Recognition of a Vibrio DUF4144 family protein by a nanobody

A surface that mixes carboxylates with exposed hydrocarbon makes conflicting demands on a binder. Its nonpolar side chains are best covered and shielded from water, while its charged groups must either stay hydrated or receive polar partners. The site considered here, on a DUF4144 family protein from Vibrio, posed this problem across a set of acidic loops bordered by a strand and a helix. Every structure described here was computed, and every statement about binding is a prediction rather than a measurement.

The target sequence, possibly a single domain of the protein, was: MKTINKIIWPAVIHLSGDDELISVADEDALTPLLDWRYTEQDRLMDADGRCFVLTPELGFANHSISVNEASELVQKHTFNEGQVCVTKIFFNTIKDAWRAI

The starting nanobody, of 124 residues, was: QVKLEESGGGSVQTGGSLRLTCAASGRTSSIKIMGWFRQAPGKEREFVSGIIAKSGRTGYADSVKGRFTISRDNAKNTVDLQMNSLKPEDTAIYYCAAKRSYDLYMTVETMDYWGQGTQVTVSS

Predicted complex (target, then binder):
């Protein structure tokens, strides 16, 4: 069983201190992104909300986010991209939240 | 409109160092990621290094990791590439590039703006 099989796609990368999210569709899309230097607080967040450290091992960070937290992250992402004032954004699933990125 | 201008190219012996600078002008507030690409004779243009404008996170091609360092100046509209331990294989035209989209895929096709390039020659 490979480490990558535990990630449920799609996922997003959240750089600590940055409101913009980076969409990651699948394992092949992730591979070139591991060439970047990440901090220990940066996260890959999968479609179930599980958080992983951005190292080649993709270790589980012992933390999962809720759909409400994912919705808040998408809200911040949308606002930071300069989109017009939007009412509060809510999603039924984390997967749907990430698909909005 | 964004304009990118490279400087700092030149000739150096193997093991030497050079510092490239890219100056951005125009509507620079739209730029999310800047970086460097290079094109050696007879080869395709390839990614060298990138930096996220807001957070300062950096990325490097495997061939330059540990030897090259990308940084932003306090003057904000410039990005530098410090190239140490240069090899003949680093000989290329180096291009500054920038993009407005916030994704980390650094390919020729994903970049929005390009400089004219600066020649770097590393002799043995």
């Amino acid at each position: 069983m490979k480490t990558i099989n535990k990630i449920i796609w799609p996922a997003v990368i959240h750089l600590s201190g940055d409101d913009e999210l980076i969409s990651v569709a699948d394992e092949d899309a992730l591979t070139p992104l591991l060439d970047w230097r990440y901090t220990e607080q940066d996260r890959l967040m999968d479609a179930d909300g599980r958080c992983f450290v951005l190292t080649p091992e993709l270790g589980f960070a012992n933390h999962s986010i809720s759909v409400n937290e994912a919705s808040e992250l998408v809200q911040k992402h949308t606002f930071n991209e300069g989109q017009v004032c939007v009412t509060k954004i809510f999603f039924n699933t984390i997967k749907d939240a990430w698909r909005a990125i | 409109q964004v304009k990118l201008e490279e400087s700092g190219g030149g000739s150096v012996q193997t093991g030497g160092s050079l510092r490239l600078t890219c100056a951005a002008s125009g509507r620079t507030s739209s730029i999310k990621i800047m970086g460097w690409f290079r094109q050696a004779p007879g080869k395709e243009r390839e990614f060298v290094s990138g930096i996220i404008a807001k957070s300062g996170r950096t990325g490097y091609a495997d061939s330059v990791k540990g030897r090259f360092t990308i940084s932003r100046d306090n003057a904000k509209n410039t990005v530098d590439l410090q190239m140490n331990s240069l090899k003949p294989e680093d000989t290329a035209i180096y291009y500054c590039a920038a993009k407005r989209s916030y994704d980390l895929y650094m390919t020729v096709e994903t970049m929005d703006y390009w400089g004219q390039g600066t020649q770097v020659t590393v002799s043995s």

Residues are numbered sequentially along each chain, without an antibody numbering scheme, and CDR1, CDR2 and CDR3 denote the nanobody's three binding loops. In the starting model, binder I52, L104 and M106 gathered around target W36. Binder K32, K54, R57 and K65 formed salt bridges with target E20, D18, D42 and D35, respectively, while binder D62 lay near the like charge of target D35. Each variant was made from the best design so far, called the reference, and compared with it.

The substitution L104->I, in CDR3, was predicted to weaken binding greatly. The leucine had rested against target I22, W36 and Y38, and its backbone had made a hydrogen bond to W36. With isoleucine, the complex could not be modelled reliably. The two side chains are isomers, but isoleucine branches at the beta carbon, next to the backbone, so the position seemed to depend on shape as well as hydrophobicity.

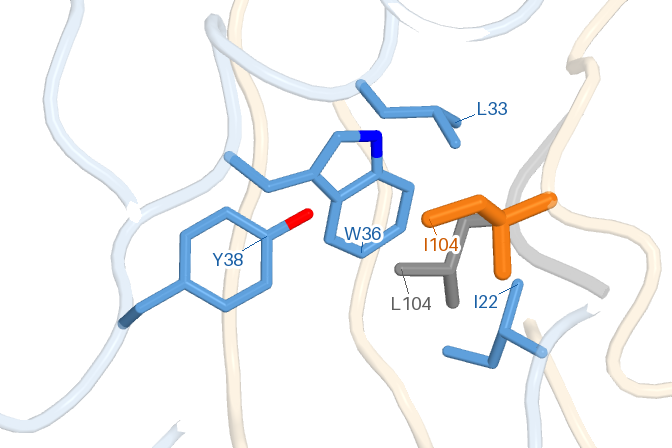
L104->I beside target I22, L33, W36 and Y38, with the old side chain in gray, the new one in orange and target residues in blue. Each close-up shows one of several predicted models, with close polar atoms joined by dashes; the text goes by what most predictions agree on, which may be fewer bonds.

Y105->D, also in CDR3, left predicted binding about the same. The tyrosine had covered target A29, P32 and L33 and donated a hydrogen bond to the A29 backbone, whereas aspartate only grazed P32 and L33. Elsewhere, binder K54 settled against target D18, and binder L104 lost its contact with target Y38. The tyrosine's contacts apparently brought little net benefit, and the starting design remained the reference.

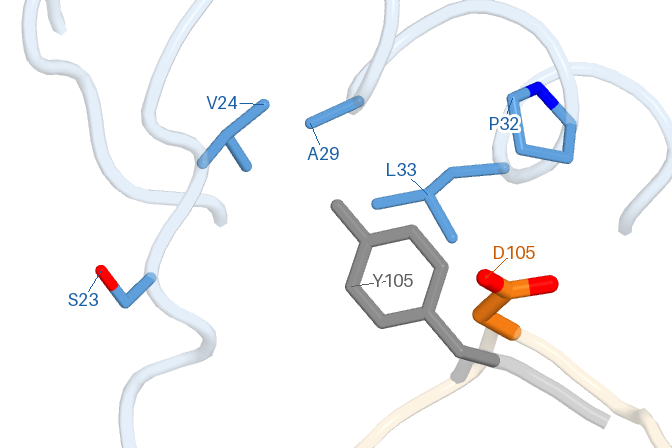
Y105->D with target A29, P32 and L33.

In CDR2, I51->V made no appreciable difference to predicted binding. Both residues only brushed target W36, so the deleted methyl group probably had no part in recognition.

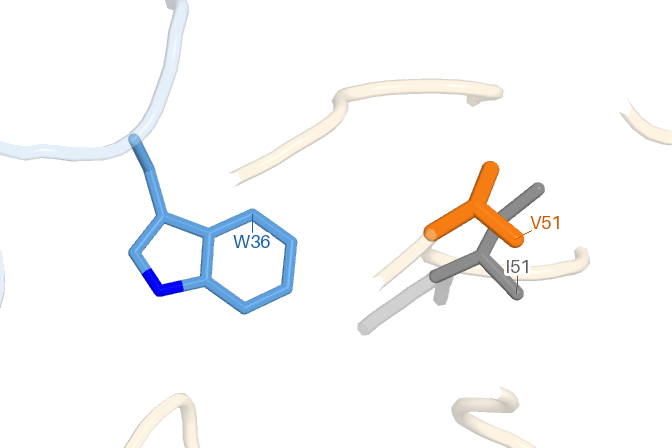
I51->V near target W36.

Binding was also predicted to be essentially unchanged by Y105->V. Valine gave up the tyrosine's hydrogen bond and packing, keeping only a light touch on target L33, and binder K54 again moved against target D18. A small nonpolar residue thus served about as well as an acid or an aromatic ring, and the substitution was not retained.

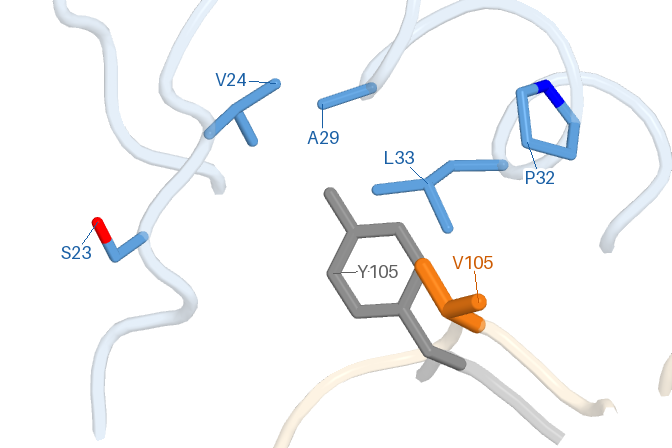
Y105->V alongside target A29, P32 and L33.

I33->F, in CDR1, was predicted to weaken binding. The isoleucine had made only marginal contact with target W36, and the variant yielded no dependable model of the complex. So slight a contact did not explain the loss, although the larger ring may have crowded neighbouring binder residues.

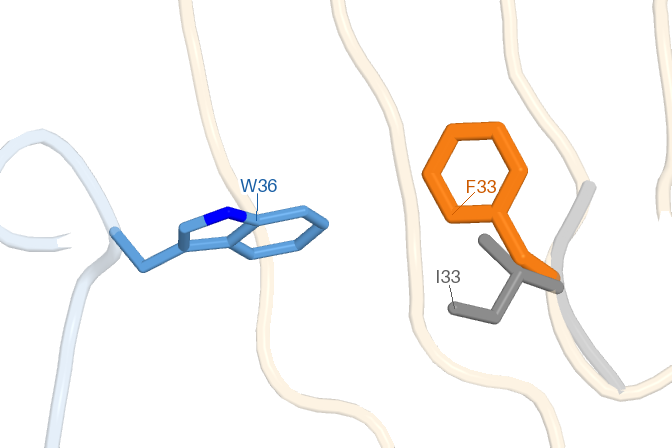
I33->F and target W36.

The CDR2 substitution T58->S was neutral for predicted binding. Threonine and serine both made a backbone-to-backbone hydrogen bond with target R37. Such a bond uses no side-chain atoms, which plausibly made the threonine methyl dispensable.

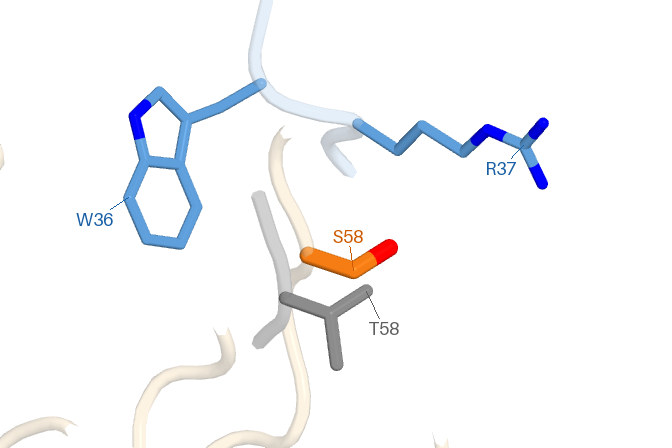
T58->S next to target W36 and R37.

A large weakening of binding was predicted for R57->S, one position earlier in the same loop. The arginine had lain against target L15, made a hydrogen bond to the backbone of S16 and formed a salt bridge with D42. No trustworthy binding arrangement emerged with serine. Arginine offers both a long surface for packing and hydrogen-bond donors at its tip, and serine was presumably too short to serve either purpose here.

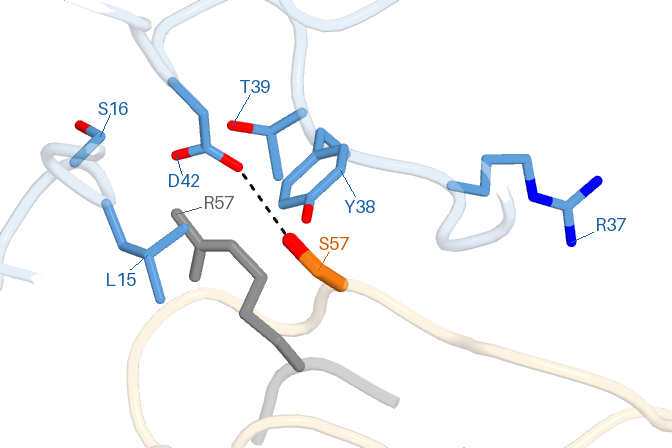
R57->S among target L15, S16, T39 and D42.

D103->A, in CDR3, was likewise predicted to weaken binding severely. The aspartate had scarcely reached target I22, yet without it the nanobody could not be placed with confidence. Its contacts with the target did not account for this. Aspartate often stabilizes turns by accepting hydrogen bonds from nearby backbone, so a role within the binder was one possibility.

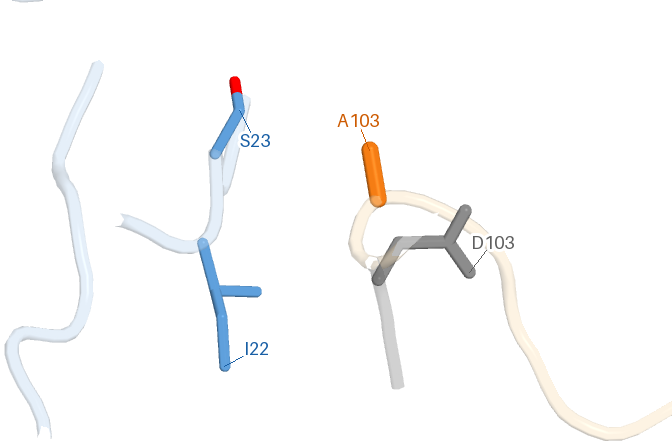
D103->A near target I22 and S23.

For G50->T, at the start of CDR2, the prediction was weaker binding. The glycine had been at the limit of contact with target W36, and the threonine variant gave no reliable complex. Glycine may have left room that a side chain would obstruct, whether for the tryptophan or for the binder's own residues.

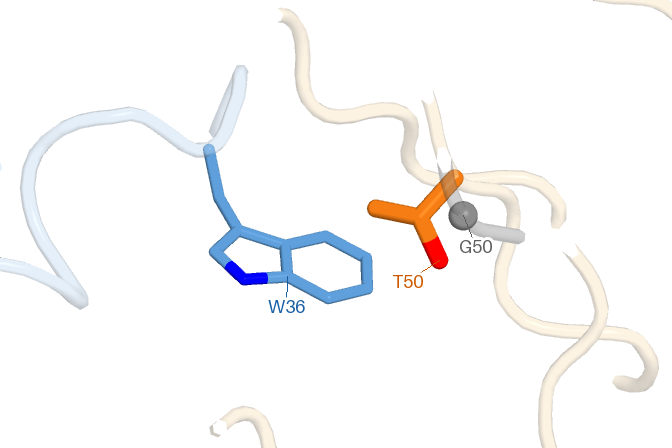
G50->T beside target W36.

I51->Y had little effect on predicted binding. Tyrosine, like isoleucine, only skimmed target W36. Binder K54 gained contact with target D18, and binder R57 with target T39, but without an overall advantage, so the reference stood. Tolerance of both valine and tyrosine suggested that this side chain lay largely outside the interface.

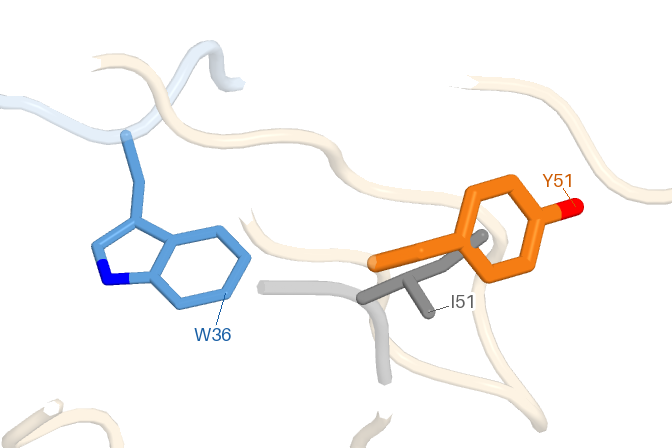
I51->Y in the vicinity of target W36.

I52->V, in CDR2, was predicted to strengthen binding. Valine preserved the isoleucine's nonpolar contact with target W36, and binder R57 gained packing against target T39. That added contact had also appeared with I51->Y, to no benefit, so it was unlikely to be the whole explanation. Removing a methyl group may have let the loop sit more comfortably against the tryptophan. This variant became the reference.

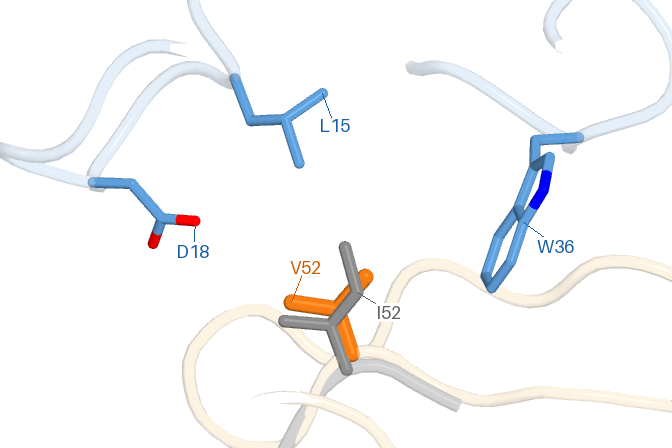
I52->V with target L15, D18 and W36.

On this new background, D103->L was predicted to weaken binding sharply. The aspartate again had only a glancing contact with target I22, and the leucine variant could not be positioned reliably. Leucine resembles aspartate in outline but lacks its carboxylate. Together with the alanine result, this pointed to a need for the polar group, perhaps to shape CDR3, though the contacts did not establish the cause.

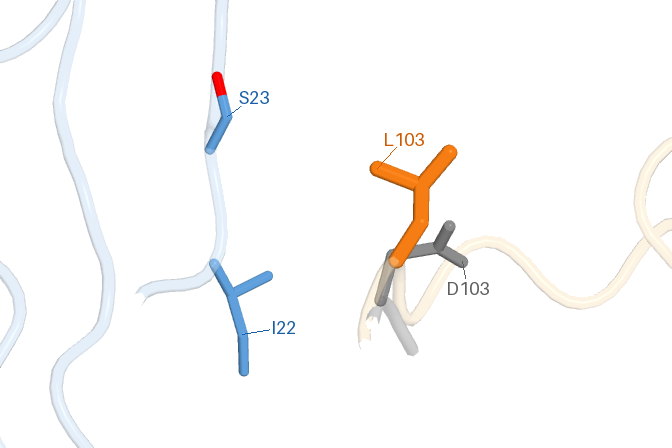
D103->L near target I22 and S23.

Much weaker binding was predicted for L104->T. The leucine had still been nestled among target I22, W36 and Y38, with its backbone bonded to W36, and threonine gave no credible model of the complex. Threonine is smaller and more polar than isoleucine but shares its beta branch. Both results were consistent with a site that needed leucine's more distant fork, or a backbone conformation that beta branching disfavors.

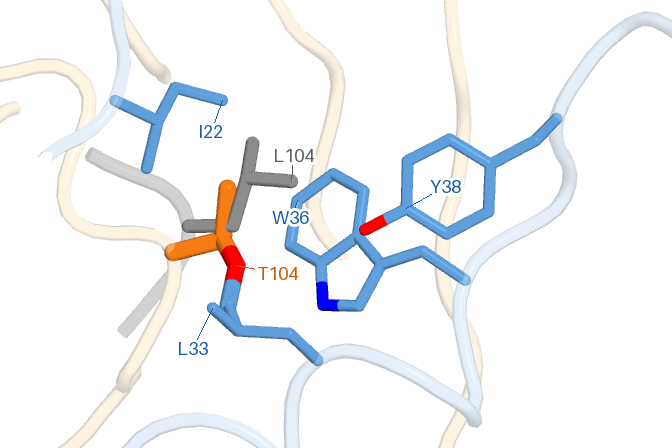
L104->T among target I22, L33, W36 and Y38.

Y102->L, in CDR3, was predicted to strengthen binding. In the reference, the tyrosine had made a hydrogen bond to target D18 and lain across D18, E20, L21 and I22. Leucine kept only the contacts with E20 and I22. An aliphatic side chain suits isoleucine and the methylene groups of glutamate, and an exposed hydrogen bond often earns little because water competes for both partners. A better nonpolar fit may therefore have outweighed the lost contacts. The new reference carried I52->V/Y102->L.

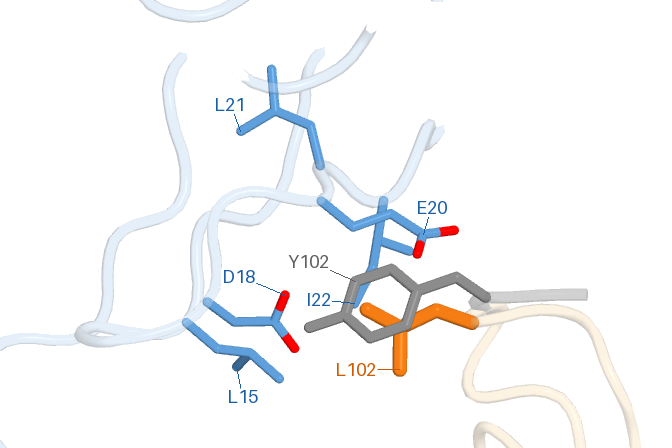
Y102->L with target D18, E20, L21 and I22.

With Y105->I, binding was predicted to strengthen further. By this stage the tyrosine rested on target P32 and L33 without its earlier bond to A29, and isoleucine merely grazed L33. The contacts did not explain the gain. Isoleucine may have favored a suitable CDR3 conformation, but valine and aspartate had been tried on a different background, so their neutral results offered no direct comparison. The substitution joined the other two in the reference.

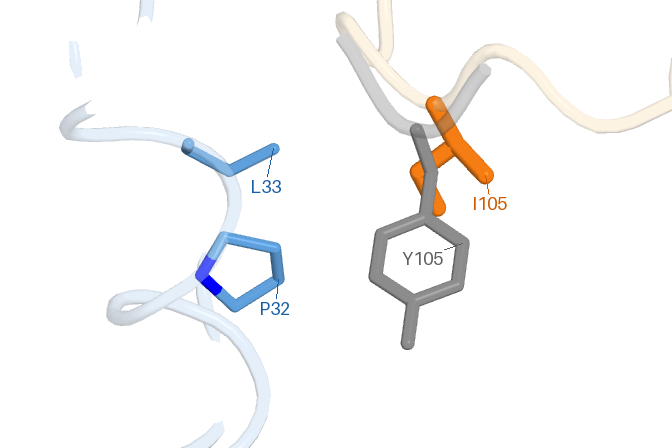
Y105->I beside target P32 and L33.

R57->H left predicted binding roughly where it had been. The arginine had contacted target L15 and T39, made hydrogen bonds to T39 and the S16 backbone, and paired with D42. Histidine instead lay against L15, Y38 and D42 and made a hydrogen bond to D42. Set beside the serine result, this suggested that the position needed enough bulk to reach L15 and a polar group to meet D42, but not necessarily a salt bridge. The reference kept arginine.

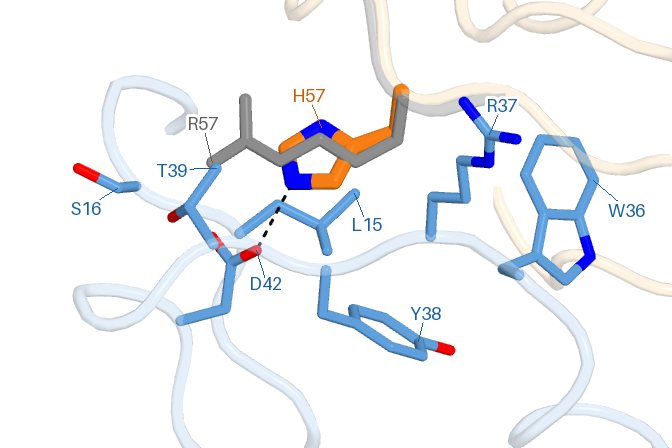
R57->H among target L15, S16, Y38, T39 and D42.

K54->E, in CDR2, was predicted to weaken binding substantially. The lysine no longer formed its original salt bridge in the reference and only skirted target G17, D18 and D19. Glutamate made faint contact with D18, and binder R57 lost its packing against target T39. Repulsion from the acidic loop was the likely cause, since electrostatic forces act beyond the range of direct contact. Lysine was retained.

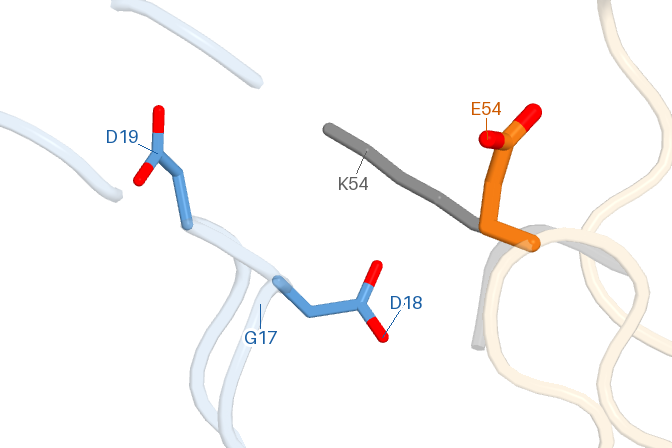
K54->E facing target G17, D18 and D19.

The best design overall was I52->V/Y102->L/Y105->I. It was predicted to bind far more strongly than the starting nanobody, and its interface was modelled with confidence.

Its sequence was: QVKLEESGGGSVQTGGSLRLTCAASGRTSSIKIMGWFRQAPGKEREFVSGIVAKSGRTGYADSVKGRFTISRDNAKNTVDLQMNSLKPEDTAIYYCAAKRSLDLIMTVETMDYWGQGTQVTVSS

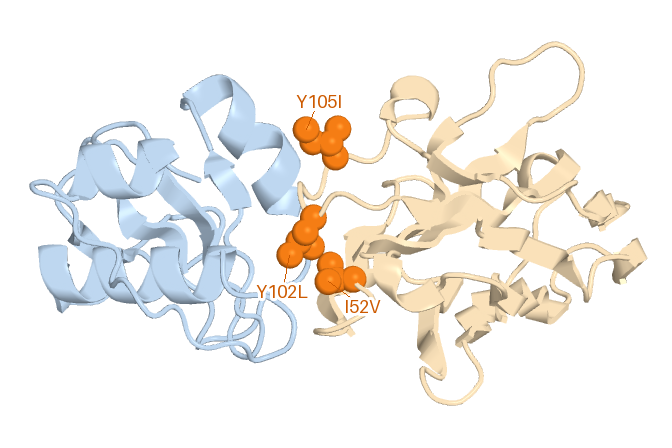
The whole final complex, with the target in pale blue, the binder in pale orange and the side chains that differ from the start as orange spheres.

The predictions favored a closely fitted nonpolar patch around target W36 and I22, supplied by binder V52, L102, L104 and M106. Leucine was preferred at binder position 104 over either beta-branched alternative, and aliphatic side chains smaller than the originals were preferred at 52, 102 and 105. Around this patch, the models favored polar partners for the target's acids: arginine or histidine at binder position 57 to meet D42 while covering L15, and lysine rather than glutamate at 54, near D18 and D19. Binder K32 paired with target E20 and binder Y60 lay against target R37, although neither they nor M106 were varied. Binder position 58 contributed through its backbone, and position 51 tolerated both smaller and larger residues. The changes to avoid, on these predictions, were added bulk at binder positions 33 and 50, a short side chain at 57, negative charge at 54 and nonpolar replacement of binder D103, however little that aspartate appeared to touch the target.